# Designing a minibinder for a Haliotis phospholipase A and acyltransferase 2-like protein

The target is phospholipase A and acyltransferase 2-like, from Haliotis.

Target sequence: MLTQLDNFITARELLESGRLSLGDIVEIDRIIYSHWVLYIGDDDVVHVAGPDSDIPSSEAKVIKCKLIDVADGSLVRINNKLVPARERGYASLPCDVTVSRAHSMVGKIVTHNLMTRNSEHYVTNWKYGVSWSDQAEAAYQGVFSSSPQTTAQEAHNTMFTGLKSLLHSAQLSDQRETSPNVMTPSPPRRPTDTSLSIWTGLNKLLYSPSSIQREATPHI

Starting minibinder: MDEEVRKILKEIAKNYPEEYISFVEGENYEVSPELEKLLYELAMRLIMKFGNDKDKIVKFLKKFF

All structures and effects described here are computed predictions, plausible but not verified by measurement.

## Lys49Glu

As I read the prediction, Lys49Glu is a gain for binding. Neither side chain at this helix 3 position holds a steady contact with the target, so the charge reversal may act indirectly. Elsewhere, binder Pro33, Ile47 and Met48 pick up target Ser146, Ile55 and Leu114, respectively, while binder Val31 slips away from target Phe160. This mutant becomes the working design.

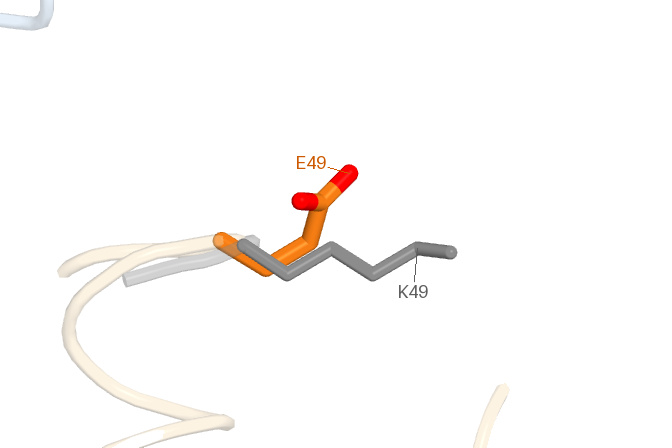
Lys49Glu, with no target residue near enough to draw; close-ups show the old side chain in gray, the new one in orange and target residues in blue. Throughout, dashed lines are the polar contacts of just the one model drawn; the text goes by what most predictions agree on, which may be fewer bonds.

## Val58Ser

The Val58Ser mutant's predicted engagement with the target fades sharply. Valine, in helix 4, packs against target Ser169 and Ala170, whereas serine only grazes them. Binder Ile47 also loses target Leu114. A small polar group probably cannot replace valine's nonpolar bulk, and Val58 stays.

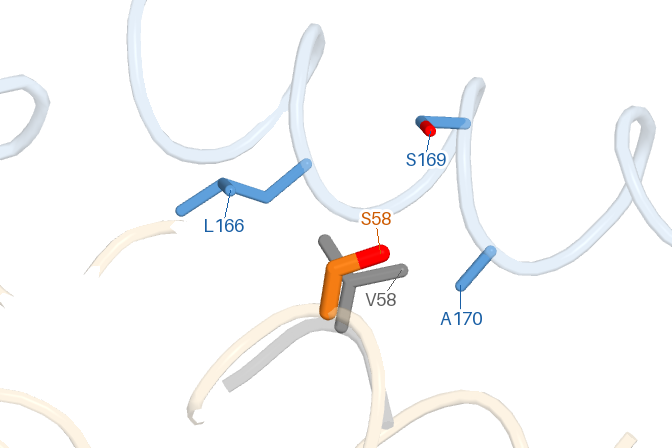
Val58Ser beside target Leu166, Ser169 and Ala170.

## Glu41Asp

The computed verdict on Glu41Asp is reduced binding. Glutamate reaches from helix 3 to target Val143, but aspartate makes no lasting contact, and binder Pro33 loses target Ser146. Since the charge is the same, the missing methylene is the likely cause. Glu41 is kept.

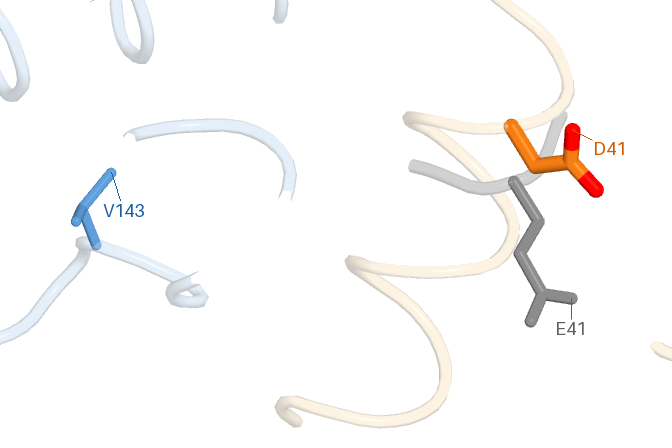
Glu41Asp with target Val143.

## Lys10Arg

Once Lys10Arg is in the sequence, affinity is expected to be about the same. Lysine, in helix 1, rests against target Leu205, and arginine hydrogen-bonds to that residue's backbone instead. Binder Glu25 loses a hydrogen bond to target Thr192, and Pro33 again leaves target Ser146. Either long, basic side chain seems acceptable, and the working design retains lysine.

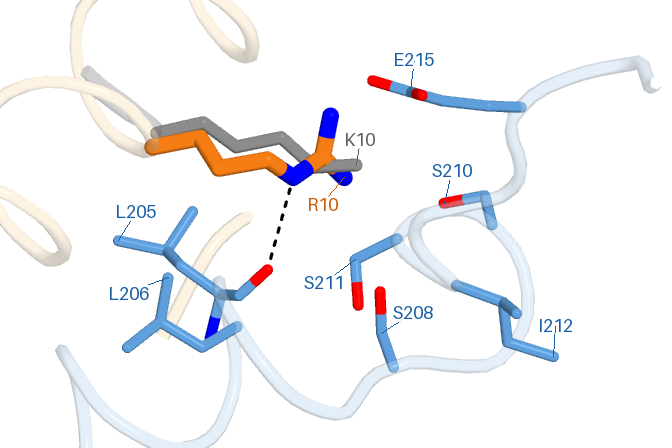
Lys10Arg near target Leu205, Leu206 and the residues that follow them.

## Lys37Asp

Lys37Asp is predicted to make the binder hold the target far less well. The helix 3 lysine lies against target Val143, a contact aspartate does not sustain. Binder Tyr40 also loses target Ala138 and Gly142, and Pro33 loses Ser146, although binder Ala43 gains target Leu163. As at position 41, reach may matter, but length and charge change together here. The mutation is dropped.

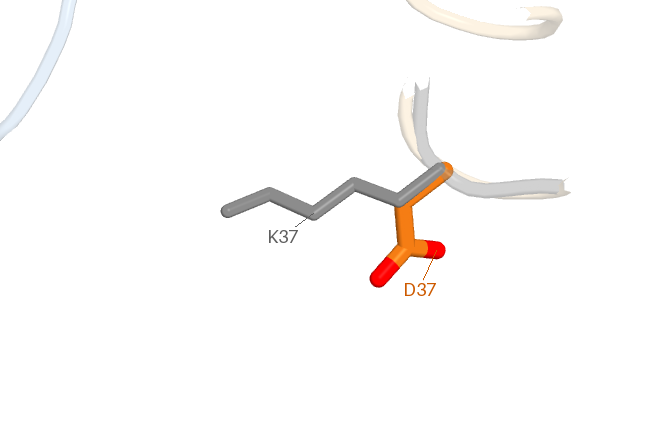
Lys37Asp, with the old binder laid onto the new pose and no target residue close enough to draw.

## Val31Leu

The Val31Leu mutant shows poorer predicted binding. In the loop before helix 3, valine only brushes target Phe160, while leucine packs against it. Binder Tyr40 and Ala43 also gain target Val143 and Leu163, and only Pro33's contact with target Ser146 goes. The contacts do not explain the decline, a reminder that added packing need not help. Val31 remains.

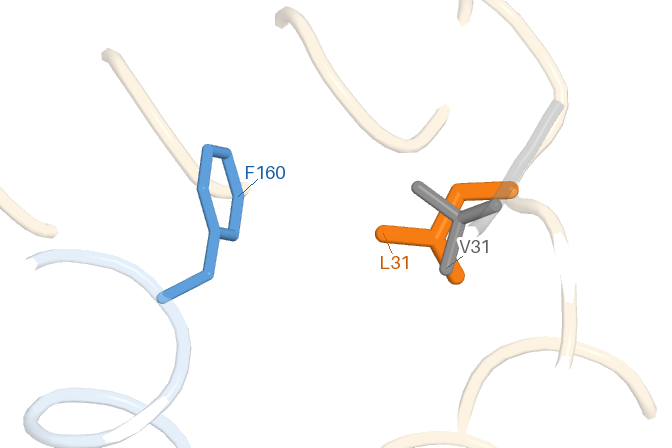
Val31Leu next to target Phe160.

## Ile57Arg

The way I see the model, Ile57Arg is a heavy loss for binding. Both side chains pack from helix 4 against target Leu166, but with arginine the pose shifts. Binder Pro33, Lys37 and Tyr40 lose target Ser146, Val143 and Ala138, respectively, while Ala43 gains Leu163. A long, charged side chain probably fits this nonpolar spot badly enough to move the whole binder. Ile57 is retained.

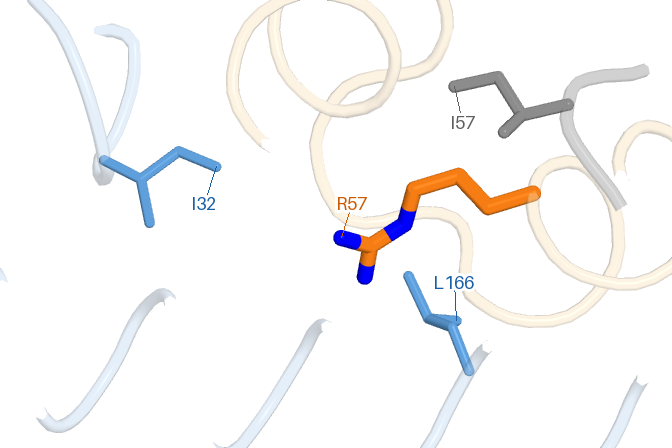
Ile57Arg with target Ile32 and Leu166.

## Leu9Ile, Glu36Lys and Leu61Tyr

With Leu9Ile, Glu36Lys and Leu61Tyr together, modelled engagement with the target falls steeply, and the binder cannot be placed reliably. In the working design, Leu9 in helix 1 contacts target Leu205, Glu36 in helix 3 contacts His156 and Phe160, and Leu61 in helix 4 contacts Leu166, Leu167 and Ala170. Altered branching, reversed charge or a bulkier ring could each be responsible. None is carried forward.

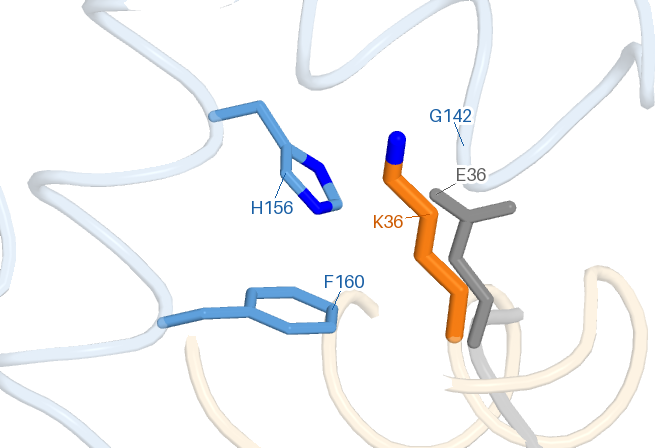
Glu36Lys near target Gly142, His156 and Phe160, with the mutant laid onto the earlier pose.

## Leu61Glu

The predicted verdict on Leu61Glu is greatly reduced binding, again without a dependable pose. Leucine sits against target Leu166, Leu167 and Ala170, a nonpolar patch where a carboxylate would give up water and find no compensating charge. The site probably prefers an aliphatic side chain, which is consistent with the tyrosine mutant, though that one does not isolate the position. Leu61 stays.

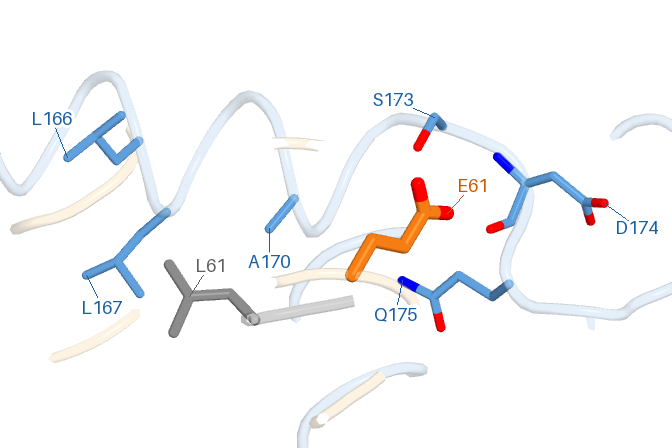
Leu61Glu near target Leu166, Leu167 and Ala170, with the mutant laid onto the earlier pose.

## Lys62Tyr

With Lys62Tyr in place, computed affinity is much lower. The helix 4 lysine packs against target Ala170, whereas tyrosine meets target Gln175 instead. Binder Tyr40 loses target Ala138 and Gly142, and Pro33 loses Ser146. The rigid ring may be unable to lie where the flexible lysine does, disturbing the fit farther away. The working design is unchanged.

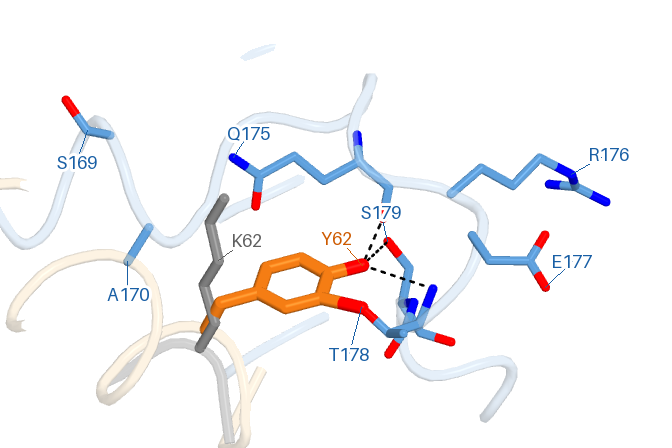
Lys62Tyr with target Ser169, Ala170 and Gln175 through Ser179.

## Tyr29Asn

Tyr29Asn is expected to make the binder hold the target better. In the working design, this loop tyrosine has no stable target contact. Asparagine hydrogen-bonds to target Thr161, Lys164 and the backbone of Asn157, and packs against Phe160. The backbone of binder Phe23 also gains a hydrogen bond to target Lys164.

A compact amide that both donates and accepts hydrogen bonds seems well matched to these polar groups. Pro33 loses target Ser146 here too, so that contact appears dispensable. This mutant becomes the working design.

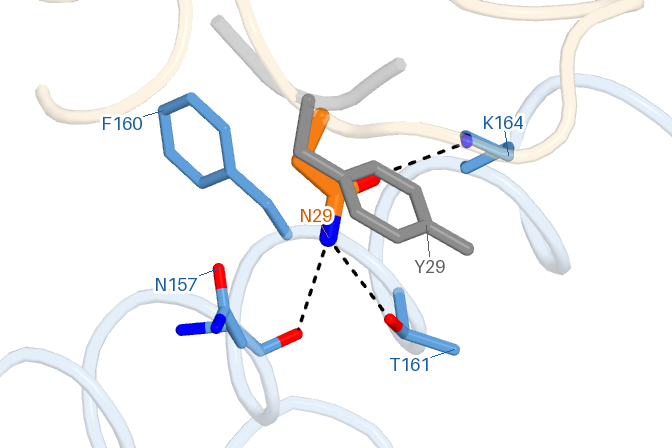
Tyr29Asn among target Asn157, Phe160, Thr161 and Lys164.

## Lys54Ser

The Lys54Ser mutant shows weaker binding in the model. Lysine packs from helix 4 against target Leu166, which the short serine hardly reaches. Binder Asn29 and Glu36 gain hydrogen bonds to target Asn157 and His156, and Leu42 meets target Leu167, but these apparently do not offset the lost packing. The working design keeps lysine.

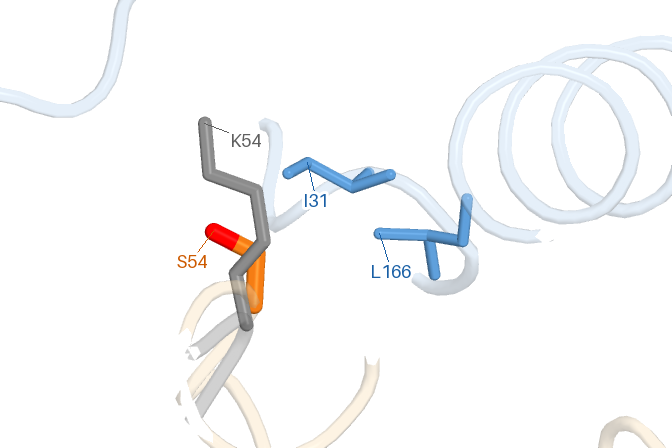
Lys54Ser with target Ile31 and Leu166.

## Met44Tyr, Arg45Leu and Lys54Ser

On my reading, Met44Tyr, Arg45Leu and Lys54Ser together are a predicted gain for binding. In helix 3, Tyr44 packs against target Leu114 as methionine does, and neither residue at position 45 contacts the target steadily. Ser54 only skims target Ile31 and Leu166, and binder Ala43 loses target Met159.

Because Lys54Ser alone is unfavorable, the benefit probably comes from one or both helix 3 mutations. Tyrosine may offer a broader packing surface, or leucine may support the binder's fold, but the contacts do not settle it. All three enter the working design.

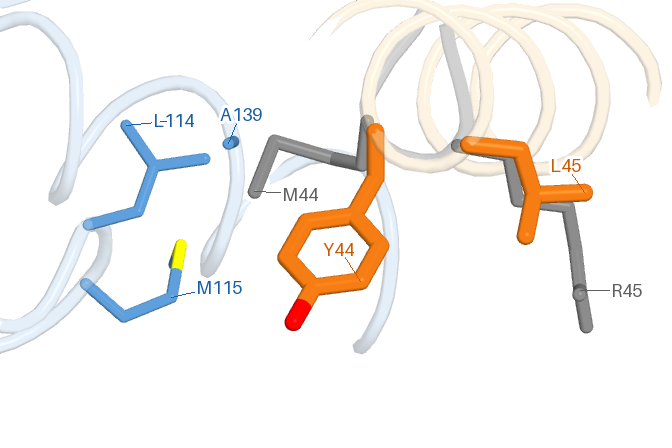
Met44Tyr and Arg45Leu with target Leu114, Met115 and Ala139.

## Pro17Ala

The Pro17Ala mutant's engagement with the target likely weakens a great deal, and no trustworthy pose emerges. Proline makes only glancing contact with target Leu202, too little to explain the effect. Its ring may instead fix the backbone at the start of helix 2, positioning binder Tyr20, Ile21 and Val24. Pro17 is kept.

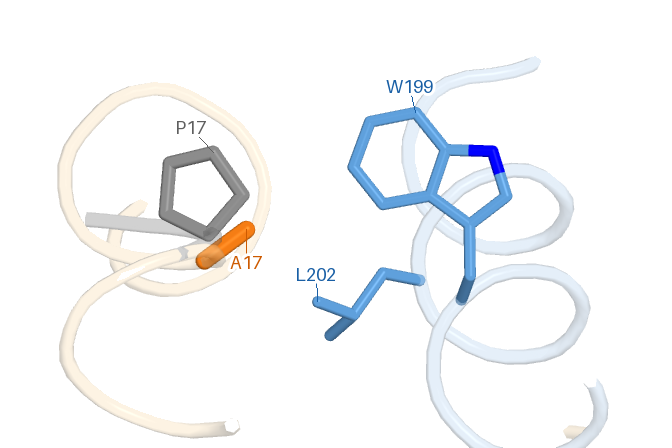
Pro17Ala near target Trp199 and Leu202, with the mutant laid onto the earlier pose.

## Lys14Val, Val24Glu and Asn29Ser

The modelled verdict on Lys14Val, Val24Glu and Asn29Ser is sharply reduced binding, with the binder's placement uncertain. In the working design, Lys14 in helix 1 just grazes target Leu206, Val24 in helix 2 packs against Leu167, His168 and Ile198, and Asn29 hydrogen-bonds along the target from His156 to Lys164. Glutamate would bring charge into a largely nonpolar site, and serine may be too short for asparagine's bonds, but no mutation can be singled out. All are discarded.

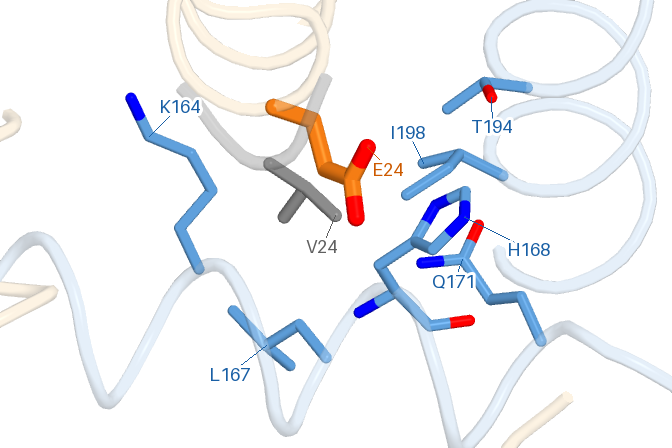
Val24Glu with target Lys164, Leu167, His168, Gln171, Thr194 and Ile198.

## Glu25Asp

Once Glu25Asp is introduced, predicted affinity is essentially unchanged. The helix 2 glutamate hydrogen-bonds to target Thr192 and to the side chain and backbone of Ser195. Aspartate keeps a bond to Ser195 and packs against Thr194, while binder Pro33 regains target Ser146. This polar site seems to accept either acid, and Glu25 stays.

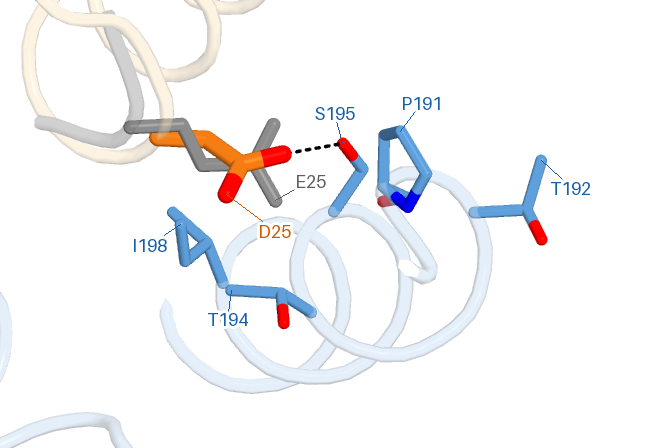
Glu25Asp near target Thr192, Thr194 and Ser195.

## The resulting design

The best design overall carries Tyr29Asn, Met44Tyr, Arg45Leu, Lys49Glu and Lys54Ser. It is predicted to bind far better than the starting minibinder, with a confidently modelled interface.

Final sequence: MDEEVRKILKEIAKNYPEEYISFVEGENNEVSPELEKLLYELAYLLIMEFGNDSDKIVKFLKKFF

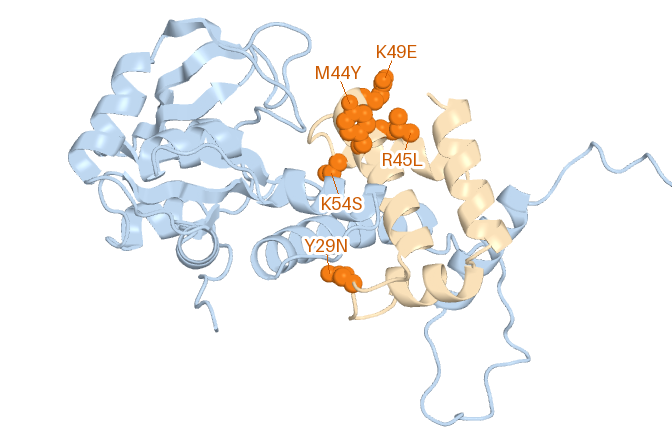
The whole final complex, with the target in pale blue, the binder in pale orange and side chains that differ from the start as orange spheres.

## What the target wants from a binder

The predictions favor nonpolar packing along the target helix running from His156 to Gln171. Binder Ile57, Val58 and Leu61 cover target Leu166 through Ala170, and charged or small polar replacements there are very costly. Binder Phe23, Leu39 and Tyr40 surround target Phe160, though none is tested by mutation. Further hydrophobic contacts come from binder Tyr20, Ile21 and Val24 on the target's Ile198 to Leu202 stretch, and from Tyr44 and Ile47 on target Leu114.

At the polar sites, the predictions favor asparagine at binder position 29, facing target Asn157, Thr161 and Lys164, and tolerate either acid at 25 and either lysine or arginine at 10. They prefer long side chains at 37 and 41, which reach target Val143, and lysine over serine at 54 when that position is changed alone.

Avoid tyrosine at binder position 62, leucine at 31 and alanine in place of Pro17. Positions with little direct contact still deserve attention, since both Pro17 and Glu49 influence predicted binding.